The starting design is an 81-residue minibinder modelled against a Rieske 2Fe-2S domain-containing protein from Actinomycetes.

Target sequence: MRPVDVGSVEDFPDRAMTVVEVDGTEVGVCRWGSEFFAMRNRCPHQGGPVCSGFLQARLAGRCTAEGVEMEATPGEPVILCAWHRWEFSVRTGESAWDPRYKVRTYPVDVDGGRVLVRVGRGGRDG

Starting design: MRRLIRQLEALTRKLGLESLTMDVKREPSGRFRAAVVLTYPSGRMLSFYMPIPPDVDAEDVEEVTLRNVGGRITVEIRLRR

This is the structural model for those sequences.
Amino acid sequence: MRPVDVGSVEDFPDRAMTVVEVDGTEVGVCRWGSEFFAMRNRCPHQGGPVCSGFLQARLAGRCTAEGVEMEATPGEPVILCAWHRWEFSVRTGESAWDPRYKVRTYPVDVDGGRVLVRVGRGGRDG
Amino acid sequence: MRRLIRQLEALTRKLGLESLTMDVKREPSGRFRAAVVLTYPSGRMLSFYMPIPPDVDAEDVEEVTLRNVGGRITVEIRLRR
């Protein structure tokens, strides 16, 4: 598929998921520091708008004698789907909770300050 | 389980949460893992995963929900069938 220009890098707030339409598909574009990611705005659980959920760095908890402590992995964004709060990696689309479920991800390139997303597999055309 | 719930209650107070939900899953290894969702009064949510310590009996527990109702924390435990 041809890359689709979805806007300037400045159109995408850092640490945010922004939903755009790419060739009839709703796509969440996530800017996370110097990286851009894209994923389909459809939760594999029951089809909810996963990209309208809550974006965070992945958190890991640890139960100690002193209580529950949390630690972030700052380079690993995750999205919580608003419907059932399932968590998916923004980088890979994978759910750490249930490996049967994955959100479709798409390649993103930045060229000349423009954000380019490829939806679908390579073209058939001739 | 009572110790973990008390620790989650303390976390709920410390963070000023409206609610906290812990879902419990048995992993293929036989150990238990928790998915914890934190809900703030603003509606903002965060989540984390946590291994459940092996000395905590989690076998029959499916979900624990803590809610802050006017400064009082209530606890609901849903058991696995």
């Amino acid at each position: 598929m041809r890359p689709v220009d979805v806007g300037s890098v400045e159109d995408f707030p850092d640490r945010a998921m922004t939903v755009v339409e790419v060739d009839g598909t709703e796509v969440g574009v996530c800017r996370w520091g110097s990286e851009f990611f894209a994923m389909r705005n459809r939760c594999p659980h029951q089809g909810g708008p996963v990209c309208s959920g809550f974006l965070q760095a992945r958190l890991a908890g640890r139960c100690t004698a002193e209580g529950v402590e949390m630690e972030a992995t700052p380079g690993e964004p995750v999205i919580l789907c608003a419907w059932h709060r399932w968590e998916f990696s923004v980088r890979t689309g994978e759910s750490a909770w249930d490996p049967r479920y994955k959100v479709r991800t798409y390649p993103v390139d930045v060229d000349g300050g423009r954000v380019l997303v490829r939806v679908g597999r390579g073209g058939r055309d001739g | 389980m009572r110790r973990l719930i008390r620790q989650l209650e303390a976390l709920t107070r410390k963070l000023g949460l409206e609610s906290l939900t812990m879902d419990v899953k048995r992993e293929p290894s036989g150990r238990f893992r928790a998915a914890v969702v934190l809900t703030y009064p603003s509606g903002r949510m965060l989540s984390f995963y946590m291994p459940i310590p092996p000395d905590v009996d989690a076998e029959d527990v499916e979900e624990v929900t803590l809610r802050n109702v006017g400064g009082r924390i209530t606890v609901e435990i849903r058991l696995r069938r």

The binder's third strand runs along the target's strand around G61, pairing with it backbone to backbone. Its first helix lies against target T64, G67 and V68, while its first two strands meet the loop carrying target W97. All structures and binding changes here are computational predictions, unconfirmed by measurement.

We begin with M45Y and M50K on the third strand. M45 rests on target F54 and R85, and M50 covers target G61, R62, C63 and V68. The variant ranks far lower, with no reliable bound model. A charge on that largely nonpolar patch is a plausible cause, though the bulkier tyrosine may contribute.

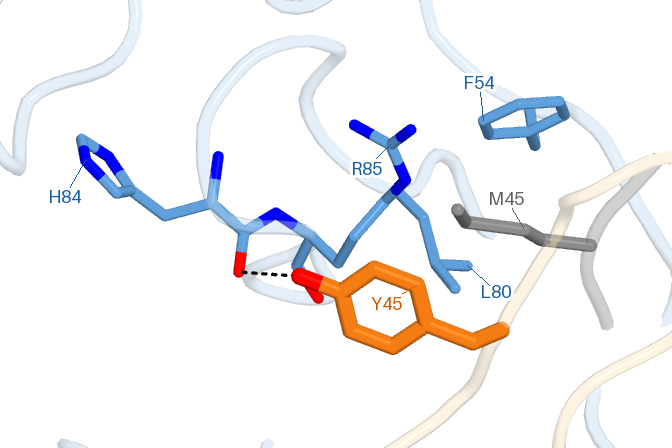
M45Y near target F54, L80, H84 and R85, with the old side chain gray, the new one orange and target residues blue. These views use one predicted model apiece and draw its polar contacts as dashes; the text counts only contacts that most of the models share.

Round two pairs L8M with K25A. L8 grazes target V68; K25 lies on target W97 and hydrogen-bonds to its backbone. Computed binding goes down. M8 now packs against V68, but A25 cannot make the hydrogen bond and packing elsewhere loosens, which probably outweighs the gain.

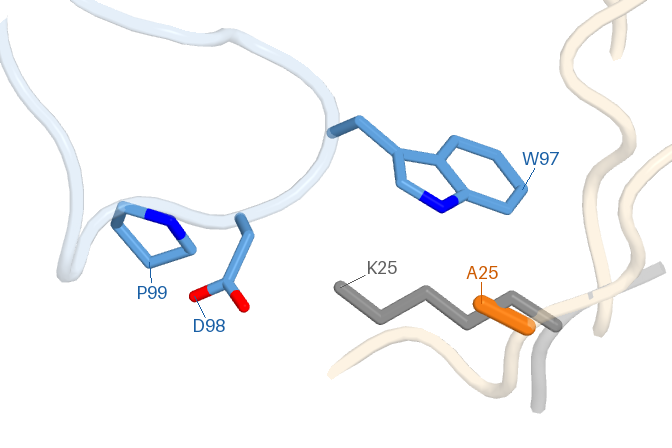
K25A beside target W97, D98 and P99.

Next come R3A and Q7L in the helix. R3 brushes target C63 and T64, while Q7 hydrogen-bonds to the T64 backbone and touches target G67. Predicted affinity is much lower, and the binder finds no dependable placement, leaving no contacts to explain why.

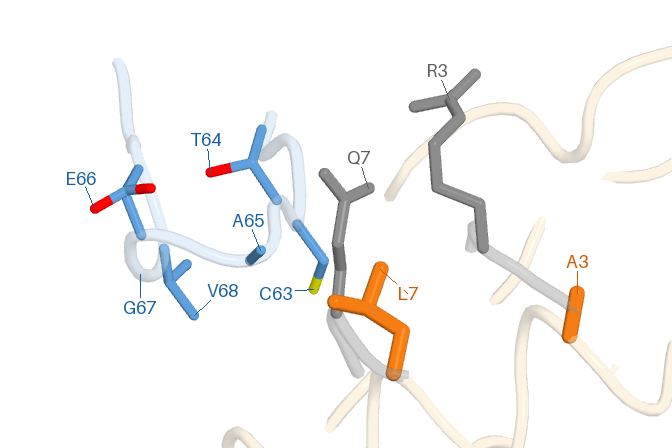
Q7L and R3A by the target stretch from C63 to V68.

Round four makes L46Q and Y49L. L46 contacts target Q56; Y49 pairs with the target G61 backbone and lies against target E87, A96 and W97. This ranks higher and becomes the running best. Q46 shifts to target L59, and L49 keeps everything but the E87 contact. Leucine may fit beside W97 more comfortably than a ring, though either change could be responsible.

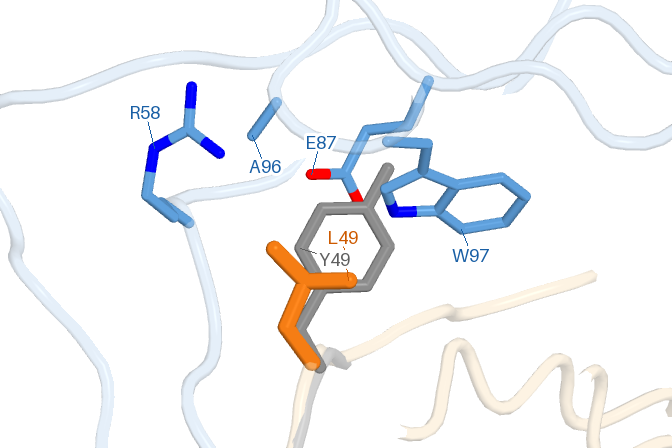
Y49L among target R58, E87, A96 and W97.

On that design we try Q7A and A35K. Q7 bonds to the target T64 backbone, and A35 touches target W97. Computed binding goes up, so both are carried forward. A7 gives up its hydrogen bond but stays against target G67. K35 keeps the W97 contact and adds a bond to the target R85 backbone. Lysine seems well suited here, with a hydrocarbon stem for the ring and an amine for a carbonyl.

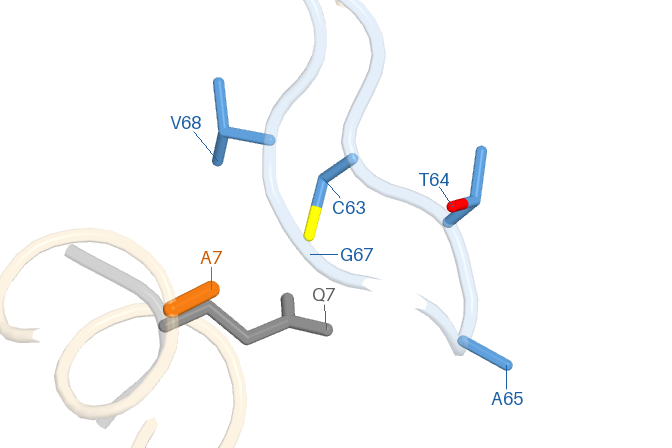
Q7A near target C63, T64, G67 and V68.

Round six restores two original residues with A7Q and L49Y, where alanine touches target G67 and leucine target A96 and W97. The design ranks far lower. Q7 regains its bond to target T64 and Y49 matches leucine's contacts, while binder T21 loses a bond to target R85. The contacts explain little, but at least one smaller residue appears preferable.

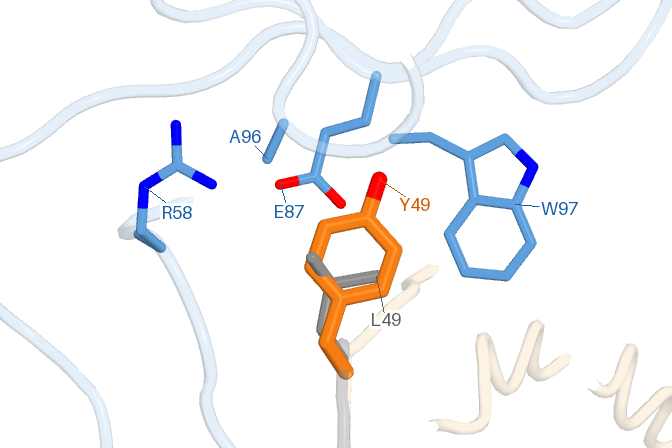
L49Y with target R58, E87, A96 and W97.

L11G and K35M follow. L11 sits on target V68, and K35 bridges target W97 and the R85 backbone. Predicted affinity is far lower. G11 hardly reaches the target, M35 keeps W97 without the hydrogen bond, and binder L49 loses its pairing with target G61. Glycine removes packing and tends to destabilize helices, so both changes are suspects.

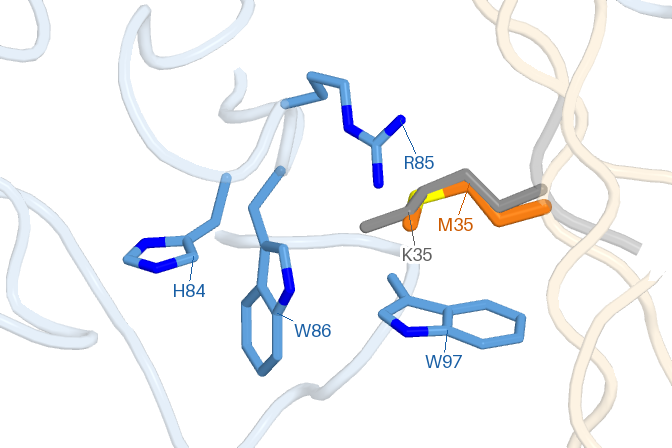
K35M beside target H84, R85, W86 and W97.

Round eight combines K35A, at that same bridging lysine, with M50L over the target's G61–C63 stretch and V68. Computed binding goes down sharply. L50 touches the same residues as methionine, whereas A35 retains only target W97. Losing the bond to target R85 is a likely cause, although leucine's branching may also fit poorly.

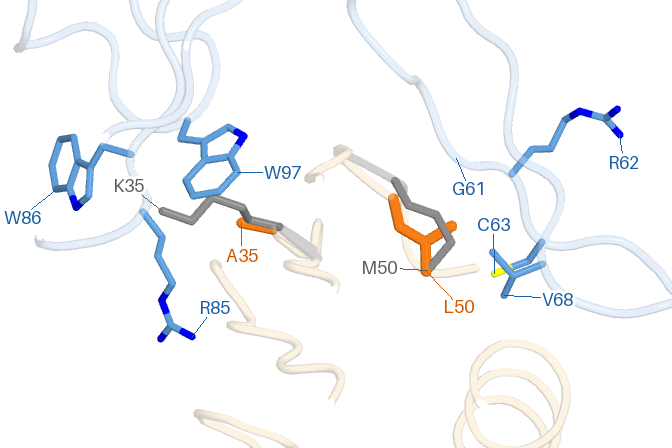
M50L and K35A with target G61, R62, C63, V68, R85 and W97.

Then come L15F and A34I, at residues that only skim target M70 and W97, respectively. The pair ranks lower. F15 now packs against M70 and I34 remains marginal, so the interface offers no explanation; the added bulk might strain the binder's own fold.

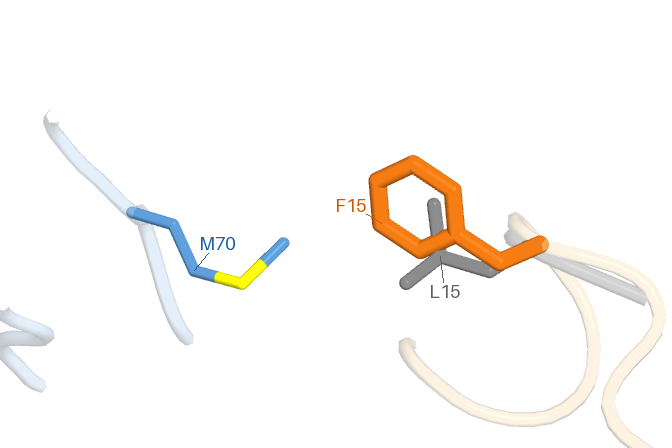
L15F next to target M70.

Round ten introduces R44Y and M50Y. R44 leans on target F54, and M50 fills the patch by target C63 and V68. Predicted affinity is considerably lower. Both tyrosines keep their predecessors' partners, but binder L4 and L11 lose hold of C63 and V68. The ring at 50 may be wedging the helix away.

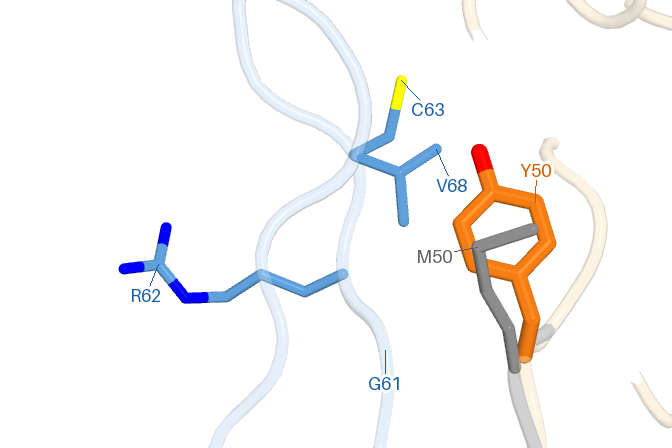
M50Y over target G61, R62, C63 and V68.

Next are R3I, at the light contact with target C63 and T64, and L49D, where leucine meets target A96 and W97. Computed binding goes down. I3 makes no lasting contact. D49 extends the backbone pairing to target L59, but abandons A96 and W97 and puts its negative charge near target E87. Repulsion and lost packing probably both count.

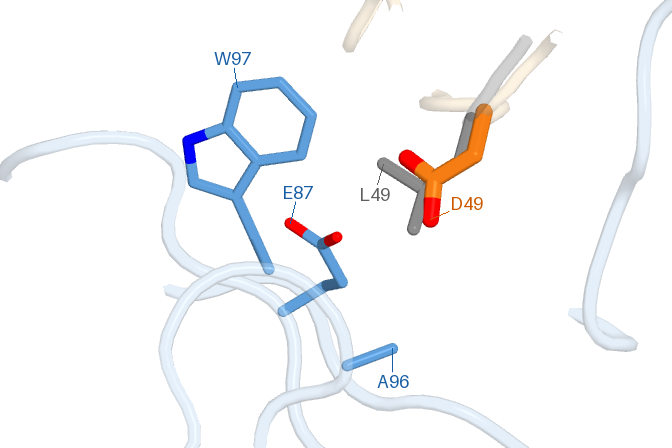
L49D near target E87, A96 and W97.

Round twelve tests S47N and M50D. S47 touches target L80 and bonds through its backbone to target Q56, while M50 lies over target C63 and V68. The variant ranks far lower and yields no trustworthy complex. Charge at 50 again looks a likely cause, though the asparagine cannot be cleared.

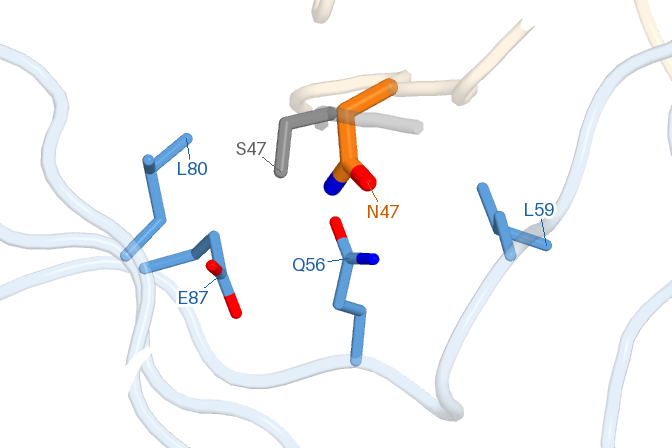
S47N laid onto the earlier design's pose, with target Q56, L59, L80 and E87.

With R33M and R44E we replace two arginines, one bonded to the target A96 backbone and the other resting on target F54. Predicted affinity is essentially unchanged, and the running best stands. M33 only skims target W97, while E44 still contacts F54. Unless the effects cancel, neither positive charge is essential.

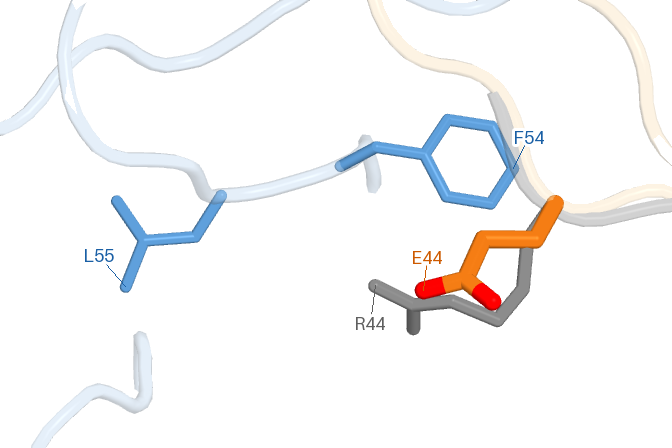
R44E beside target F54 and L55.

Round fourteen brings K14R and S47I. K14 has no stable partner on the target, and S47 sits by target Q56 and L80. Computed binding goes up, making this the running best. R14 hydrogen-bonds to the target V68 backbone. I47 keeps serine's contacts and also packs against target E87. Arginine's reach and isoleucine's strand-favoring, nonpolar bulk could each help.

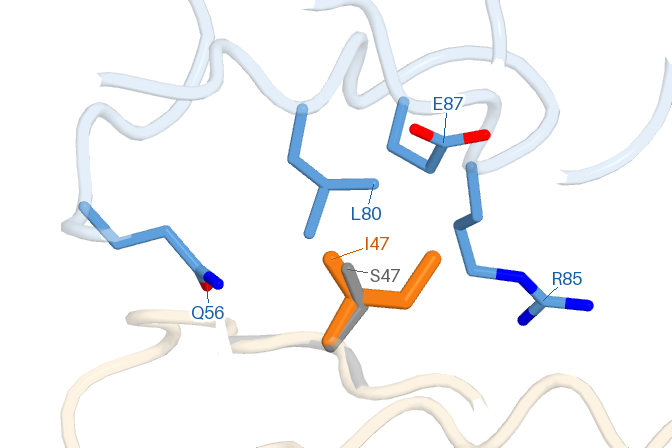
S47I among target Q56, L80, R85 and E87.

From there we make I47M and L49F, where isoleucine contacts target L80 and E87 and leucine target A96 and W97. This ranks lower. M47 keeps the same partners and F49 even adds target E87 and a backbone bond to target L59, but binder A7 leaves target G67. More contact need not mean a better fit, and as with tyrosine, a ring at 49 may be too large.

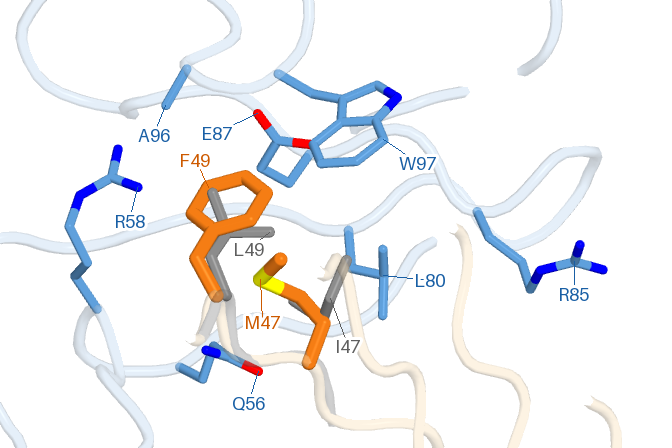
L49F and I47M with target Q56, L80, E87, A96 and W97.

Round sixteen tries F32L and Q46L. F32 makes no consistent target contact, and Q46 grazes target Q56, L59 and L80. The ranking holds about level, so neither is kept. L32 stays clear of the target, L46 packs against Q56, and binder R44 regains a bond to the target L55 backbone. This apparent tolerance at 46 suggests that Y49L mattered more in round four.

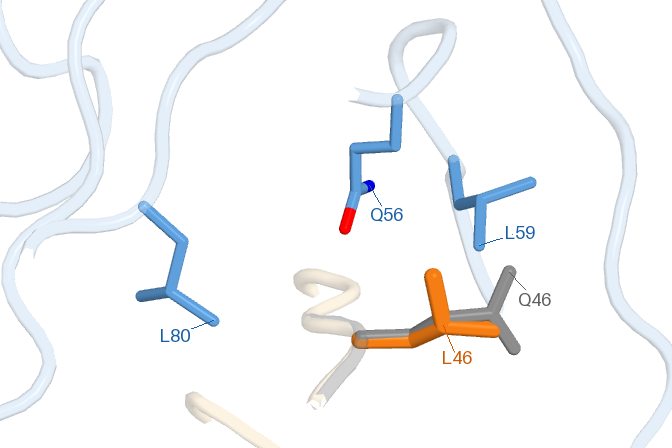
Q46L near target Q56, L59 and L80.

The best design overall comes from round fourteen and carries Q7A, K14R, A35K, L46Q, S47I and Y49L. It ranks far higher than the start, with a confidently modelled interface.

Final design: MRRLIRALEALTRRLGLESLTMDVKREPSGRFRAKVVLTYPSGRMQIFLMPIPPDVDAEDVEEVTLRNVGGRITVEIRLRR

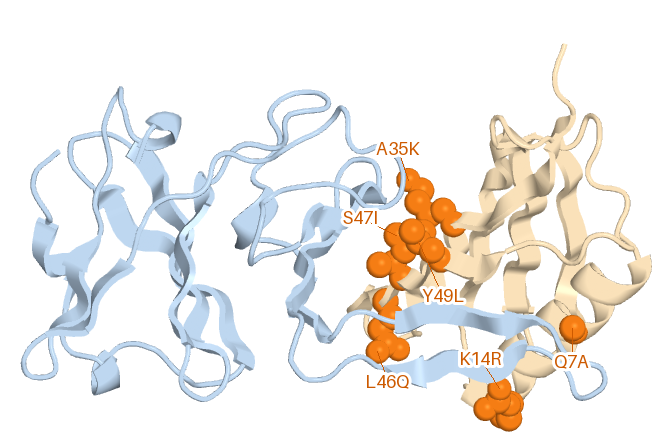
The final complex, with the target pale blue, the binder pale orange and side chains that differ from the start as orange spheres.

Because the changes came in pairs, individual preferences remain inferences. The predictions favor a binder strand paired with target G61 and carrying nonpolar side chains: isoleucine at 47 against target L80, leucine at 49 against target A96 and W97, and methionine at 50 over target C63 and V68. F48, never varied, covers target L59 through G61, V68 and M70 between them.

Around that strand, they favor lysines at 25 and 35, which lie on target W97 while bonding to the target backbone. On the helix they favor a small residue at 7, leucine at 11 and arginine at 14. Binder positions 33, 44 and 46 look more forgiving. The models argue against an acid or aromatic ring at 49, glycine at 11, and charge or extra bulk at 50, where even leucine appears only in a design that ranks far lower.